Q: What chemical problem does this site on a PAS domain-containing protein from Hyphomicrobiales pose?

A: It mixes acidic helical surface with exposed strands bearing basic and hydrophobic side chains. A binder has to pair backbone edges, cover greasy patches and accommodate both charges. The structures and binding effects here, however plausible, are computed rather than measured.

Q: The target sequence is: MKHSTTRALYAYWDKQRADAQAPDRRAMEPGPIRHLIGDTFVLACDRGARFPVRVAGTRVCALVGRDLKGQDFLDLWNASGRHEIEDLIGISTSEGLATVAGVTAQTDTQLPVYLELLLLPFAPSSLAPQCITGSLVPLTVPERFGHTRLETFTLTTWRHQGHRLQTIRQRAVRKLALARGFMVYEGLRGEV

The starting 63-residue minibinder is: QSLREILSREEVKEILSKFADDVKVLGYPRLEGPYSVDYVIARSKSGRIFYIVKKEDEELFLQ

A model of the two together, with the target as the first chain:
Amino acid sequence: MKHSTTRALYAYWDKQRADAQAPDRRAMEPGPIRHLIGDTFVLACDRGARFPVRVAGTRVCALVGRDLKGQDFLDLWNASGRHEIEDLIGISTSEGLATVAGVTAQTDTQLPVYLELLLLPFAPSSLAPQCITGSLVPLTVPERFGHTRLETFTLTTWRHQGHRLQTIRQRAVRKLALARGFMVYEGLRGEV
Amino acid sequence: QSLREILSREEVKEILSKFADDVKVLGYPRLEGPYSVDYVIARSKSGRIFYIVKKEDEELFLQ
């Protein structure tokens, strides 16, 4: 994690999950992270792999030069990048993994901007629709470079953050096969 | 060499076709840390979750 916002938001999320895989959505209070909110967003996880923006901070909206509320997060990405970011969101939510990604944005000046994306899942709930929160921050362009508008995002790198206590909880899986030097497992329901 | 480079999405679907119909590869998680393990996660149409890992990484994956 390169940006101070990314580290601070992750540290807060990690603190709120404690020994669980991800925090309950209600454990995430805005007060302790008030200074970060401008760099943050919340996505709904609708059926059909759509991720409408529920909330986007003012600095996130300023990157693209428009209000993002109600827009599909996937529309920020080029056609090939949409599959990749859909996969990352799917992994983060299904595995309860924080994800840190490198993003390259095209600009109207043709000089690319490098960004850091953070994706943070919540614990599953039968009472509320699934959502994901995160941050998006520029790494290479000072905020004062005019009205440079970011247009199209591509995913360049990613890493998932394991739980620091991962060795405490064994995976609940059933061995299915060994194929071509690969072990194949099925996840047991209610343990993943 | 990463698991994504040595095991394609099509090869994953072929391996998993023995166990479920209409398998979708969700991705290739890359855990960060001193004991990091690469694996594949996939899901069937019915919602069953599958994992694939290199044999040499089995013990790390299970912990």
């Amino acid at each position: 994690m390169k940006h101070s916002t990314t580290r601070a938001l992750y540290a807060y999320w990690d603190k709120q999950r404690a020994d669980a895989q991800a925090p309950d959505r209600r454990a995430m209070e805005p007060g302790p992270i008030r200074h970060l909110i401008g760099d943050t967003f919340v996505l709904a996880c609708d059926r059909g792999a759509r991720f409408p923006v529920r909330v986007a901070g003012t600095r996130v909206c300023a990157l693209v030069g428009r209000d993002l509320k109600g827009q599909d997060f996937l529309d920020l990405w080029n056609a090939s990048g949409r599959h990749e970011i859909e996969d990352l969101i799917g992994i983060s939510t299904s595995e309860g993994l924080a994800t840190v990604a490198g993003v390259t944005a095209q600009t109207d000046t043709q000089l690319p901007v490098y960004l850091e994306l953070l994706l943070l899942p919540f614990a599953p709930s039968s009472l509320a629709p699934q959502c994901i929160t995160g941050s998006l921050v520029p790494l290479t362009v000072p905020e004062r470079f005019g009205h440079t508008r970011l247009e199209t995002f591509t995913l360049t790198t990613w890493r998932h953050q394991g739980h620091r206590l991962q060795t405490i909880r064994q995976r609940a899986v059933r061995k299915l096969a060994l194929a071509r030097g690969f072990m194949v497992y099925e996840g047991l329901r209610g343990e993943v | 060499q990463s698991l994504r480079e040595i095991l394609s999405r099509e090869e994953v679907k072929e391996i998993l076709s023995k166990f479920a119909d209409d398998v979708k590869v969700l991705g290739y998680p890359r855990l960060e840390g001193p004991y990091s393990v690469d694996y594949v996660i996939a899901r069937s149409k019915s919602g069953r979750i599958f994992y694939i890992v290199k044999k040499e990484d089995e013990e790390l994956f299970l912990q």

Binder Pro34 has no lasting target contact, while Ile41 rests against target Glu95. Is the P34K/I41K design a poorer binder?

A: No, it is predicted to be far better and becomes the running best. Lys41 forms a salt bridge with target Glu95, lies against Ile91 and hydrogen-bonds to the Val192 backbone. Lys34 stays uninvolved. Giving the acid a positive partner probably helps, though neither mutation is tested alone.

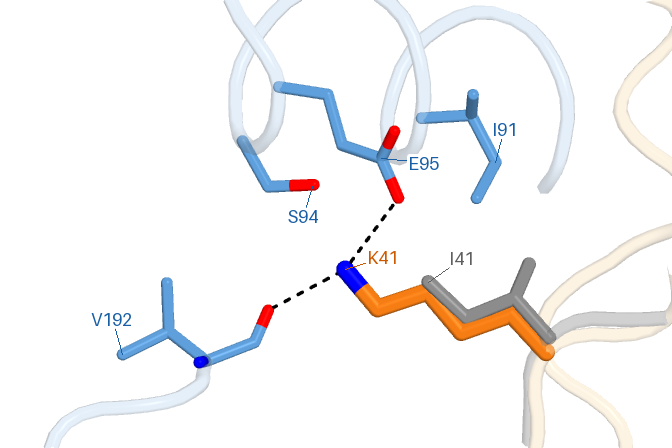
I41K near target Ile91, Ser94, Glu95 and Val192, with the old side chain gray, the new one orange and target residues blue. In every panel, a dashed line is a polar contact in that particular model; the text counts only contacts that most of the models share.

Q: Binder Arg4 pairs with target Glu84 and leans on Trp158, and binder Pro29 sits against Ile91. What happens to affinity with R4K/P29G?

A: Predicted affinity falls sharply. Lys4 keeps target Trp158 but switches to Asp87, and Gly29 only grazes the surface. Losing proline's ring may cost both packing and loop rigidity.

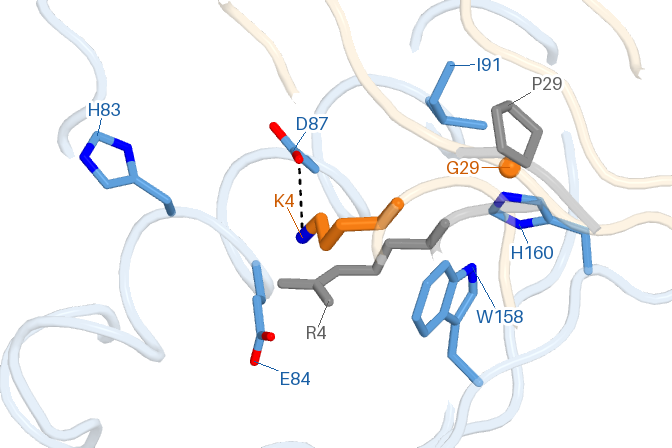
R4K/P29G near target Glu84, Asp87, Ile91 and Trp158.

Q: Binder Gln1 and Glu5, in the N-terminal loop, make no persistent target contact. Would you expect Q1R/E5D to loosen the hold?

A: No, the modelled hold tightens, and both mutations join the running best. Neither new residue engages the target, so contacts do not explain the gain.

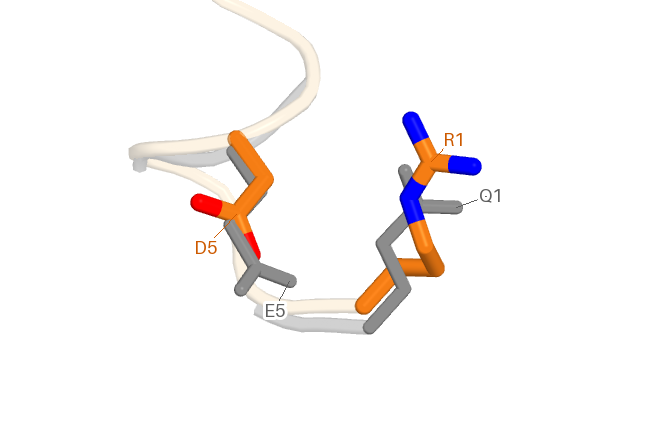
Q1R/E5D, with no target residue close enough to draw.

Q: Binder Arg9, in the first helix, pairs with target Asp87. Binder Tyr39 hydrogen-bonds to Glu95 and lies against Arg171. Is R9Y/Y39N harmful or helpful?

A: Very harmful, the prediction suggests. No reliable bound arrangement emerges, so new contacts cannot be read. Removing a charge pair and an aromatic surface together may be too costly.

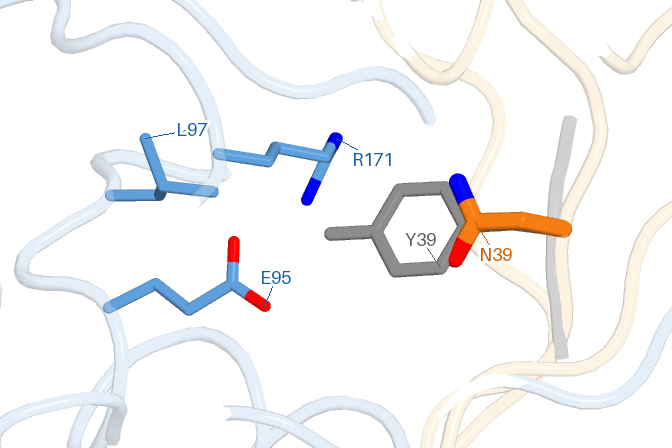
Y39N near target Glu95, Leu97 and Arg171.

Q: Binder Arg30 lies along target Trp158 and Arg159, despite the like charge, and its backbone pairs with His160. Would R4Y/R30G, also replacing the partner of target Glu84, help or hurt?

A: It is predicted to hurt badly. Gly30 keeps only the backbone pairing, and Tyr4 merely brushes target Thr157 and Arg159. Any relief from repulsion seems outweighed by losing the salt bridge and cover for Trp158.

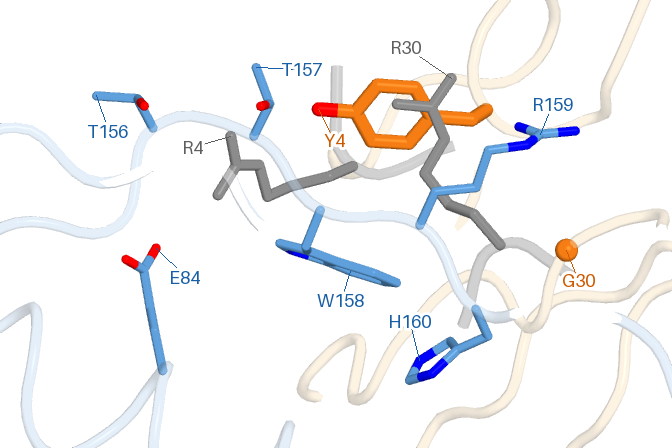
R4Y/R30G near target Glu84, Trp158, Arg159 and His160.

Q: Binder Leu31, in the second strand, nestles against target Leu97, and Arg9 pairs with Asp87. Would ordering R9N/L31H give me a better binder?

A: No, a much worse one by prediction. Asn9 makes no lasting contact, and His31 hydrogen-bonds to target Arg171 instead. That bond apparently cannot replace a hydrophobic contact and a salt bridge.

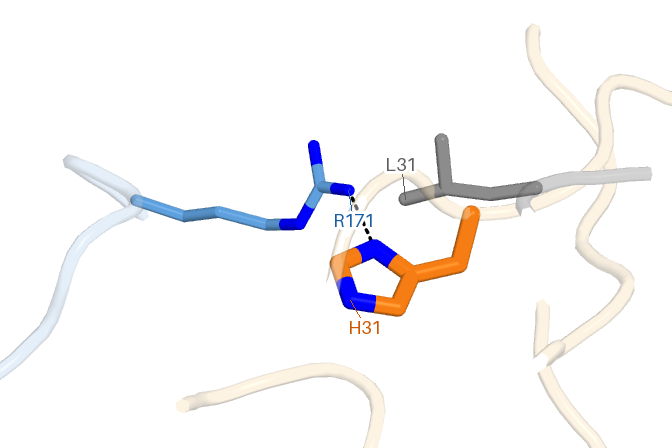
L31H near target Arg171, with the old binder overlaid on the new pose.

Q: Binder Tyr39 and Lys41 both engage target Glu95, with the tyrosine also reaching Arg171 and the lysine Ile91, Ser94 and Val192. Is Y39I/K41S a poorer binder than the running best?

A: Yes, far poorer in the model. Ile39 disengages, and Ser41 retains only a hydrogen bond to target Glu95. Serine probably lacks the reach and charge to serve this patch, though losing the tyrosine may matter as much.

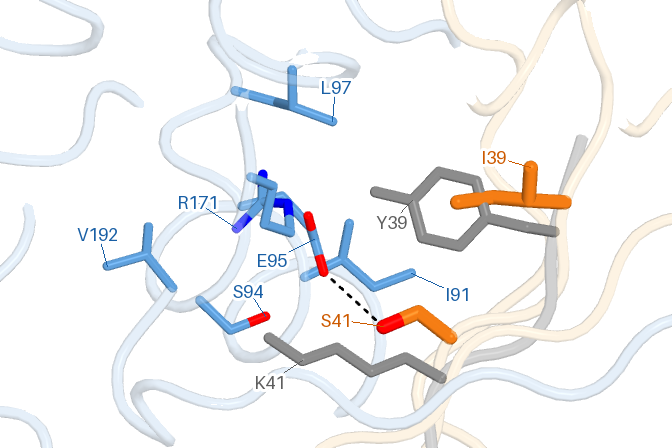
Y39I/K41S near target Ile91, Ser94, Glu95, Arg171 and Val192.

Q: Binder Gly27 skims target Asp87, and Pro29 meets Ile91. What happens to affinity with G27A/P29A?

A: Computed affinity drops steeply. Both alanines touch target Ile91, and Ala27 also presses against Asp87, so lost contact at these positions is no explanation. Glycine and proline may instead set the local backbone shape.

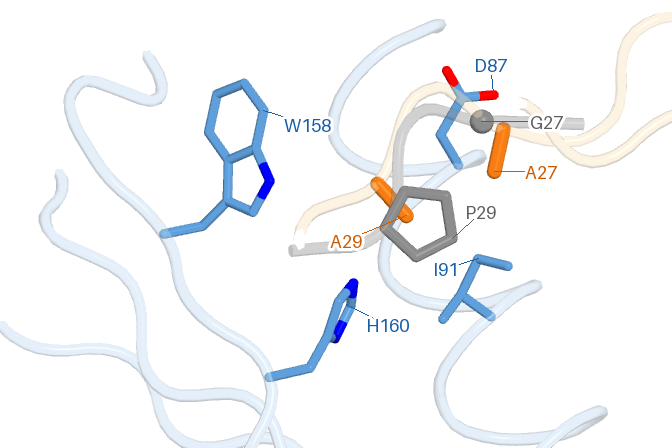
G27A/P29A near target Asp87, Ile91, Trp158 and His160.

Q: Would R4A/L31Y, replacing the binder's partners for target Glu84, Trp158 and Leu97, loosen the hold?

A: Yes, the predicted hold loosens greatly. Ala4 loses touch, while Tyr31 meets target His163, Leu165 and Ile168 in a shifted pose. The larger ring may not fit beside Leu97, or the missing arginine may be responsible.

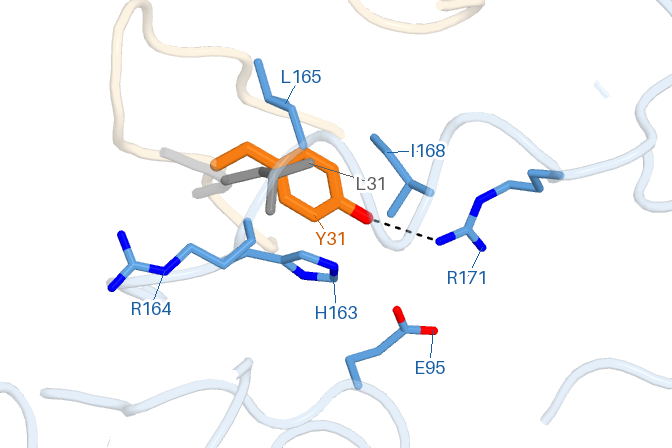
L31Y near target His163, Leu165 and Ile168, with the old binder overlaid on the new pose.

Q: Binder Glu32 forms a salt bridge with target Arg159 and backbone bonds with His160 and Gly162. Binder Phe61 rests on Arg171 and Tyr185. Is E32R/F61V harmful or helpful?

A: Neither, apparently: predicted binding is about the same, and the running best stays. Arg32 loses the salt bridge but keeps the backbone bonds and still lies along target Arg159. Val61 contacts Ile168 and Tyr185. Backbone pairing may matter more than charge at position 32.

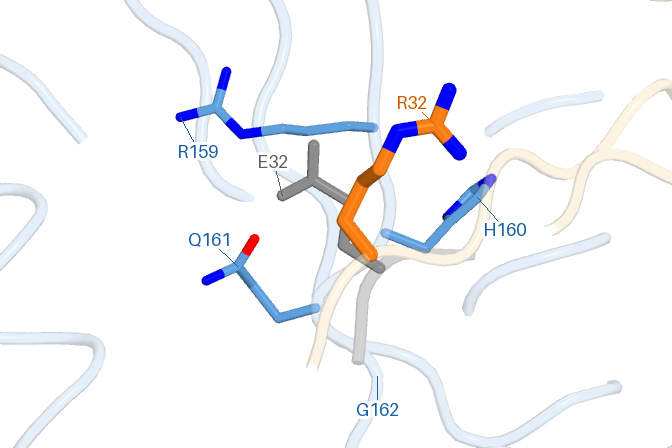
E32R near target Arg159, His160, Gln161 and Gly162.

Q: Binder Leu26, in the first strand, only skirts target Asp87 and Ile91. Would L26I/E32I, also changing the partner of target Arg159, help or hurt?

A: It should hurt considerably, by the model. Ile26 settles against target Ile91, and Ile32 keeps the backbone bonds without the salt bridge. The previous design tolerates losing that bridge, so contacts explain little. Isoleucine's branched shape may fit poorly at either position.

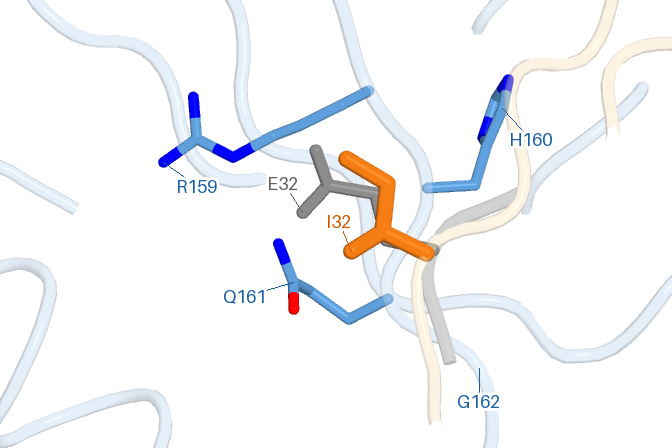
E32I near target Arg159, His160, Gln161 and Gly162.

Q: Binder Pro29 and Lys41 both touch target Ile91, and the lysine also pairs with Glu95. Would ordering P29R/K41L give me a better binder?

A: No, it is expected to bind far worse. The pose shifts, and neither new side chain holds on to the target. Leucine cannot supply lysine's polar bonds, and arginine may unsettle the proline's loop.

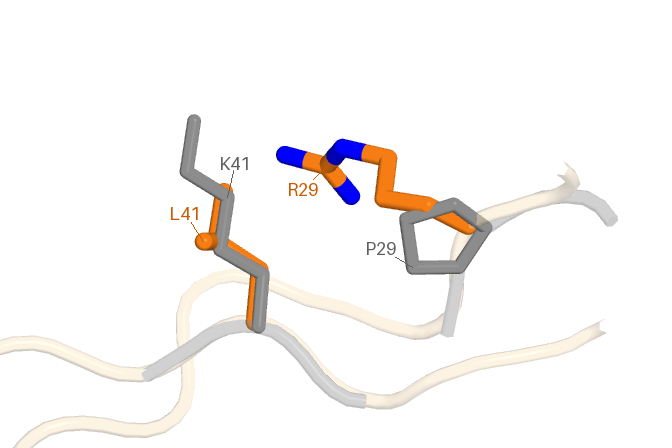
P29R/K41L, with the old binder overlaid on the new pose and no target residue close enough to draw.

Q: Binder Arg4 engages target Glu84 and Trp158, while Leu26 sits at the interface's fringe. Is R4E/L26Y a poorer binder?

A: Yes, predicted to be much poorer. Glu4 makes no lasting contact, Tyr26 only grazes target Ala49 and Asp87, and binder Arg30 loses its backbone pairing with His160. Repulsion between Glu4 and the acidic helix could contribute.

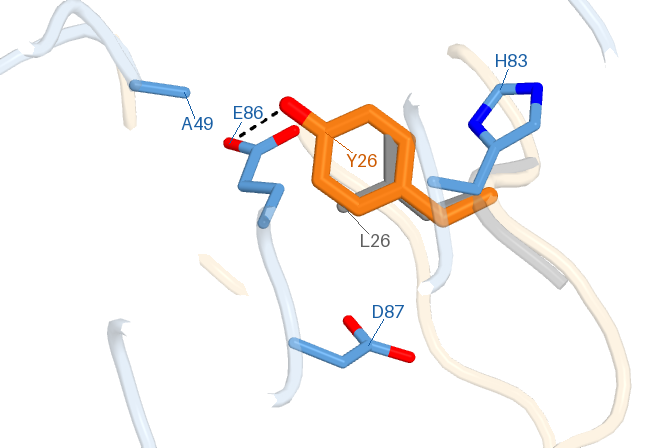
L26Y near target Ala49, His83, Glu86 and Asp87, with the old binder overlaid on the new pose.

Q: Binder Gly27 lies just off target Asp87, and Phe61 covers Arg171 and Tyr185. What happens to affinity with G27Y/F61E?

A: Predicted affinity plunges, and the model finds no convincing placement. Tyrosine may be too bulky for the glycine's spot, and glutamate may be a poor substitute for a nonpolar contact.

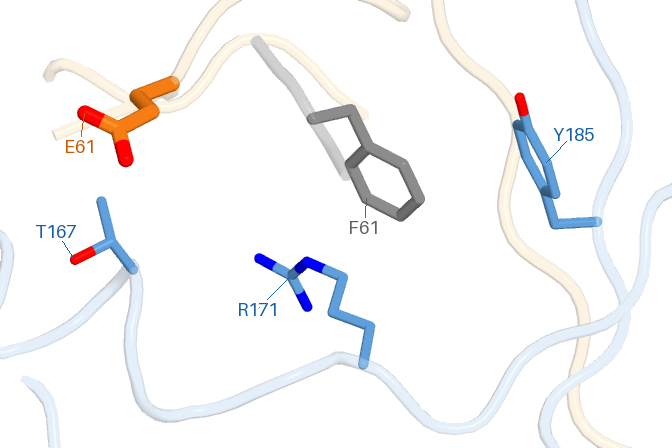
F61E near target Thr167, Arg171 and Tyr185, with the variant overlaid on the earlier design's pose.

Q: Would R4V/L26N loosen the hold, given binder Arg4's contacts with target Glu84 and Trp158 and Leu26's faint ones with Asp87 and Ile91?

A: Yes, the computed hold is far looser. Val4 disengages, Asn26 stays peripheral, and binder Arg30 loses target Trp158 and His160. Valine lacks arginine's reach and charge, and asparagine might disturb the binder's own packing.

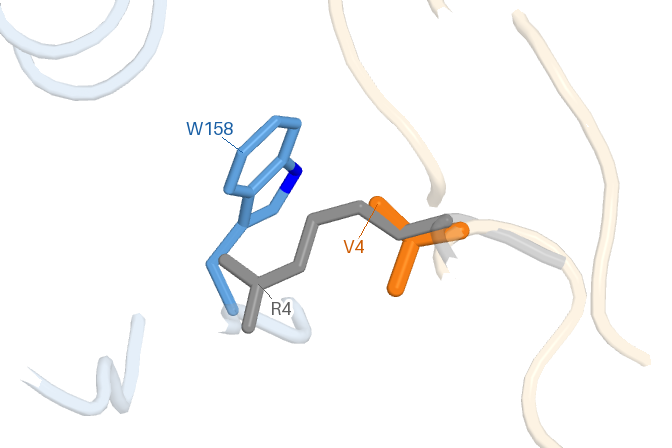
R4V near target Trp158, with the old binder overlaid on the new pose.

Q: Which design is best overall?

A: The one carrying Q1R/E5D/P34K/I41K, predicted to bind far better than the start.

Its sequence is: RSLRDILSREEVKEILSKFADDVKVLGYPRLEGKYSVDYVKARSKSGRIFYIVKKEDEELFLQ

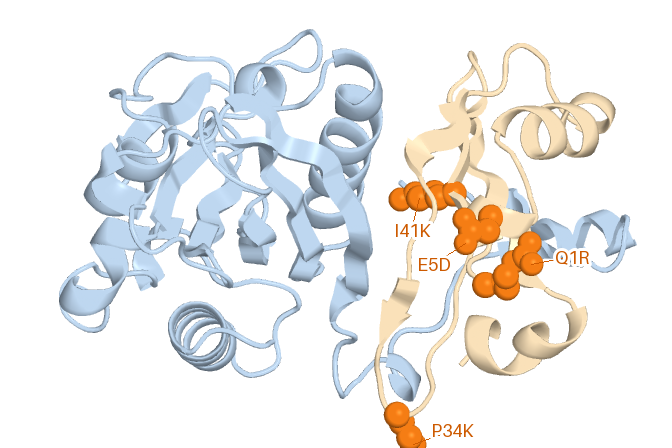
The final complex, with the target pale blue, the binder pale orange and side chains differing from the start as orange spheres.

Q: What does this target want from a binder?

A: The predictions favor long positive side chains facing its acids: binder Arg4 at Glu84, Arg9 at Asp87 and Lys41 at Glu95, helped by Tyr39. They favor backbone pairing from binder positions 30 and 32 to target His160 and Gly162, with Arg30 covering Trp158 and Leu31 meeting Leu97.

Binder Ile49, Tyr51 and Val53 pair with another target strand, while Leu3, Ile6 and Leu7 cover Phe182, though none of these is mutated here. Position 61 seems to accept either phenylalanine or valine against target Tyr185.

The predictions argue against replacing those basic residues, even Arg4 with lysine, and against disturbing binder Leu26, Gly27 or Pro29. Because the mutations come in pairs, each single-position preference remains an inference.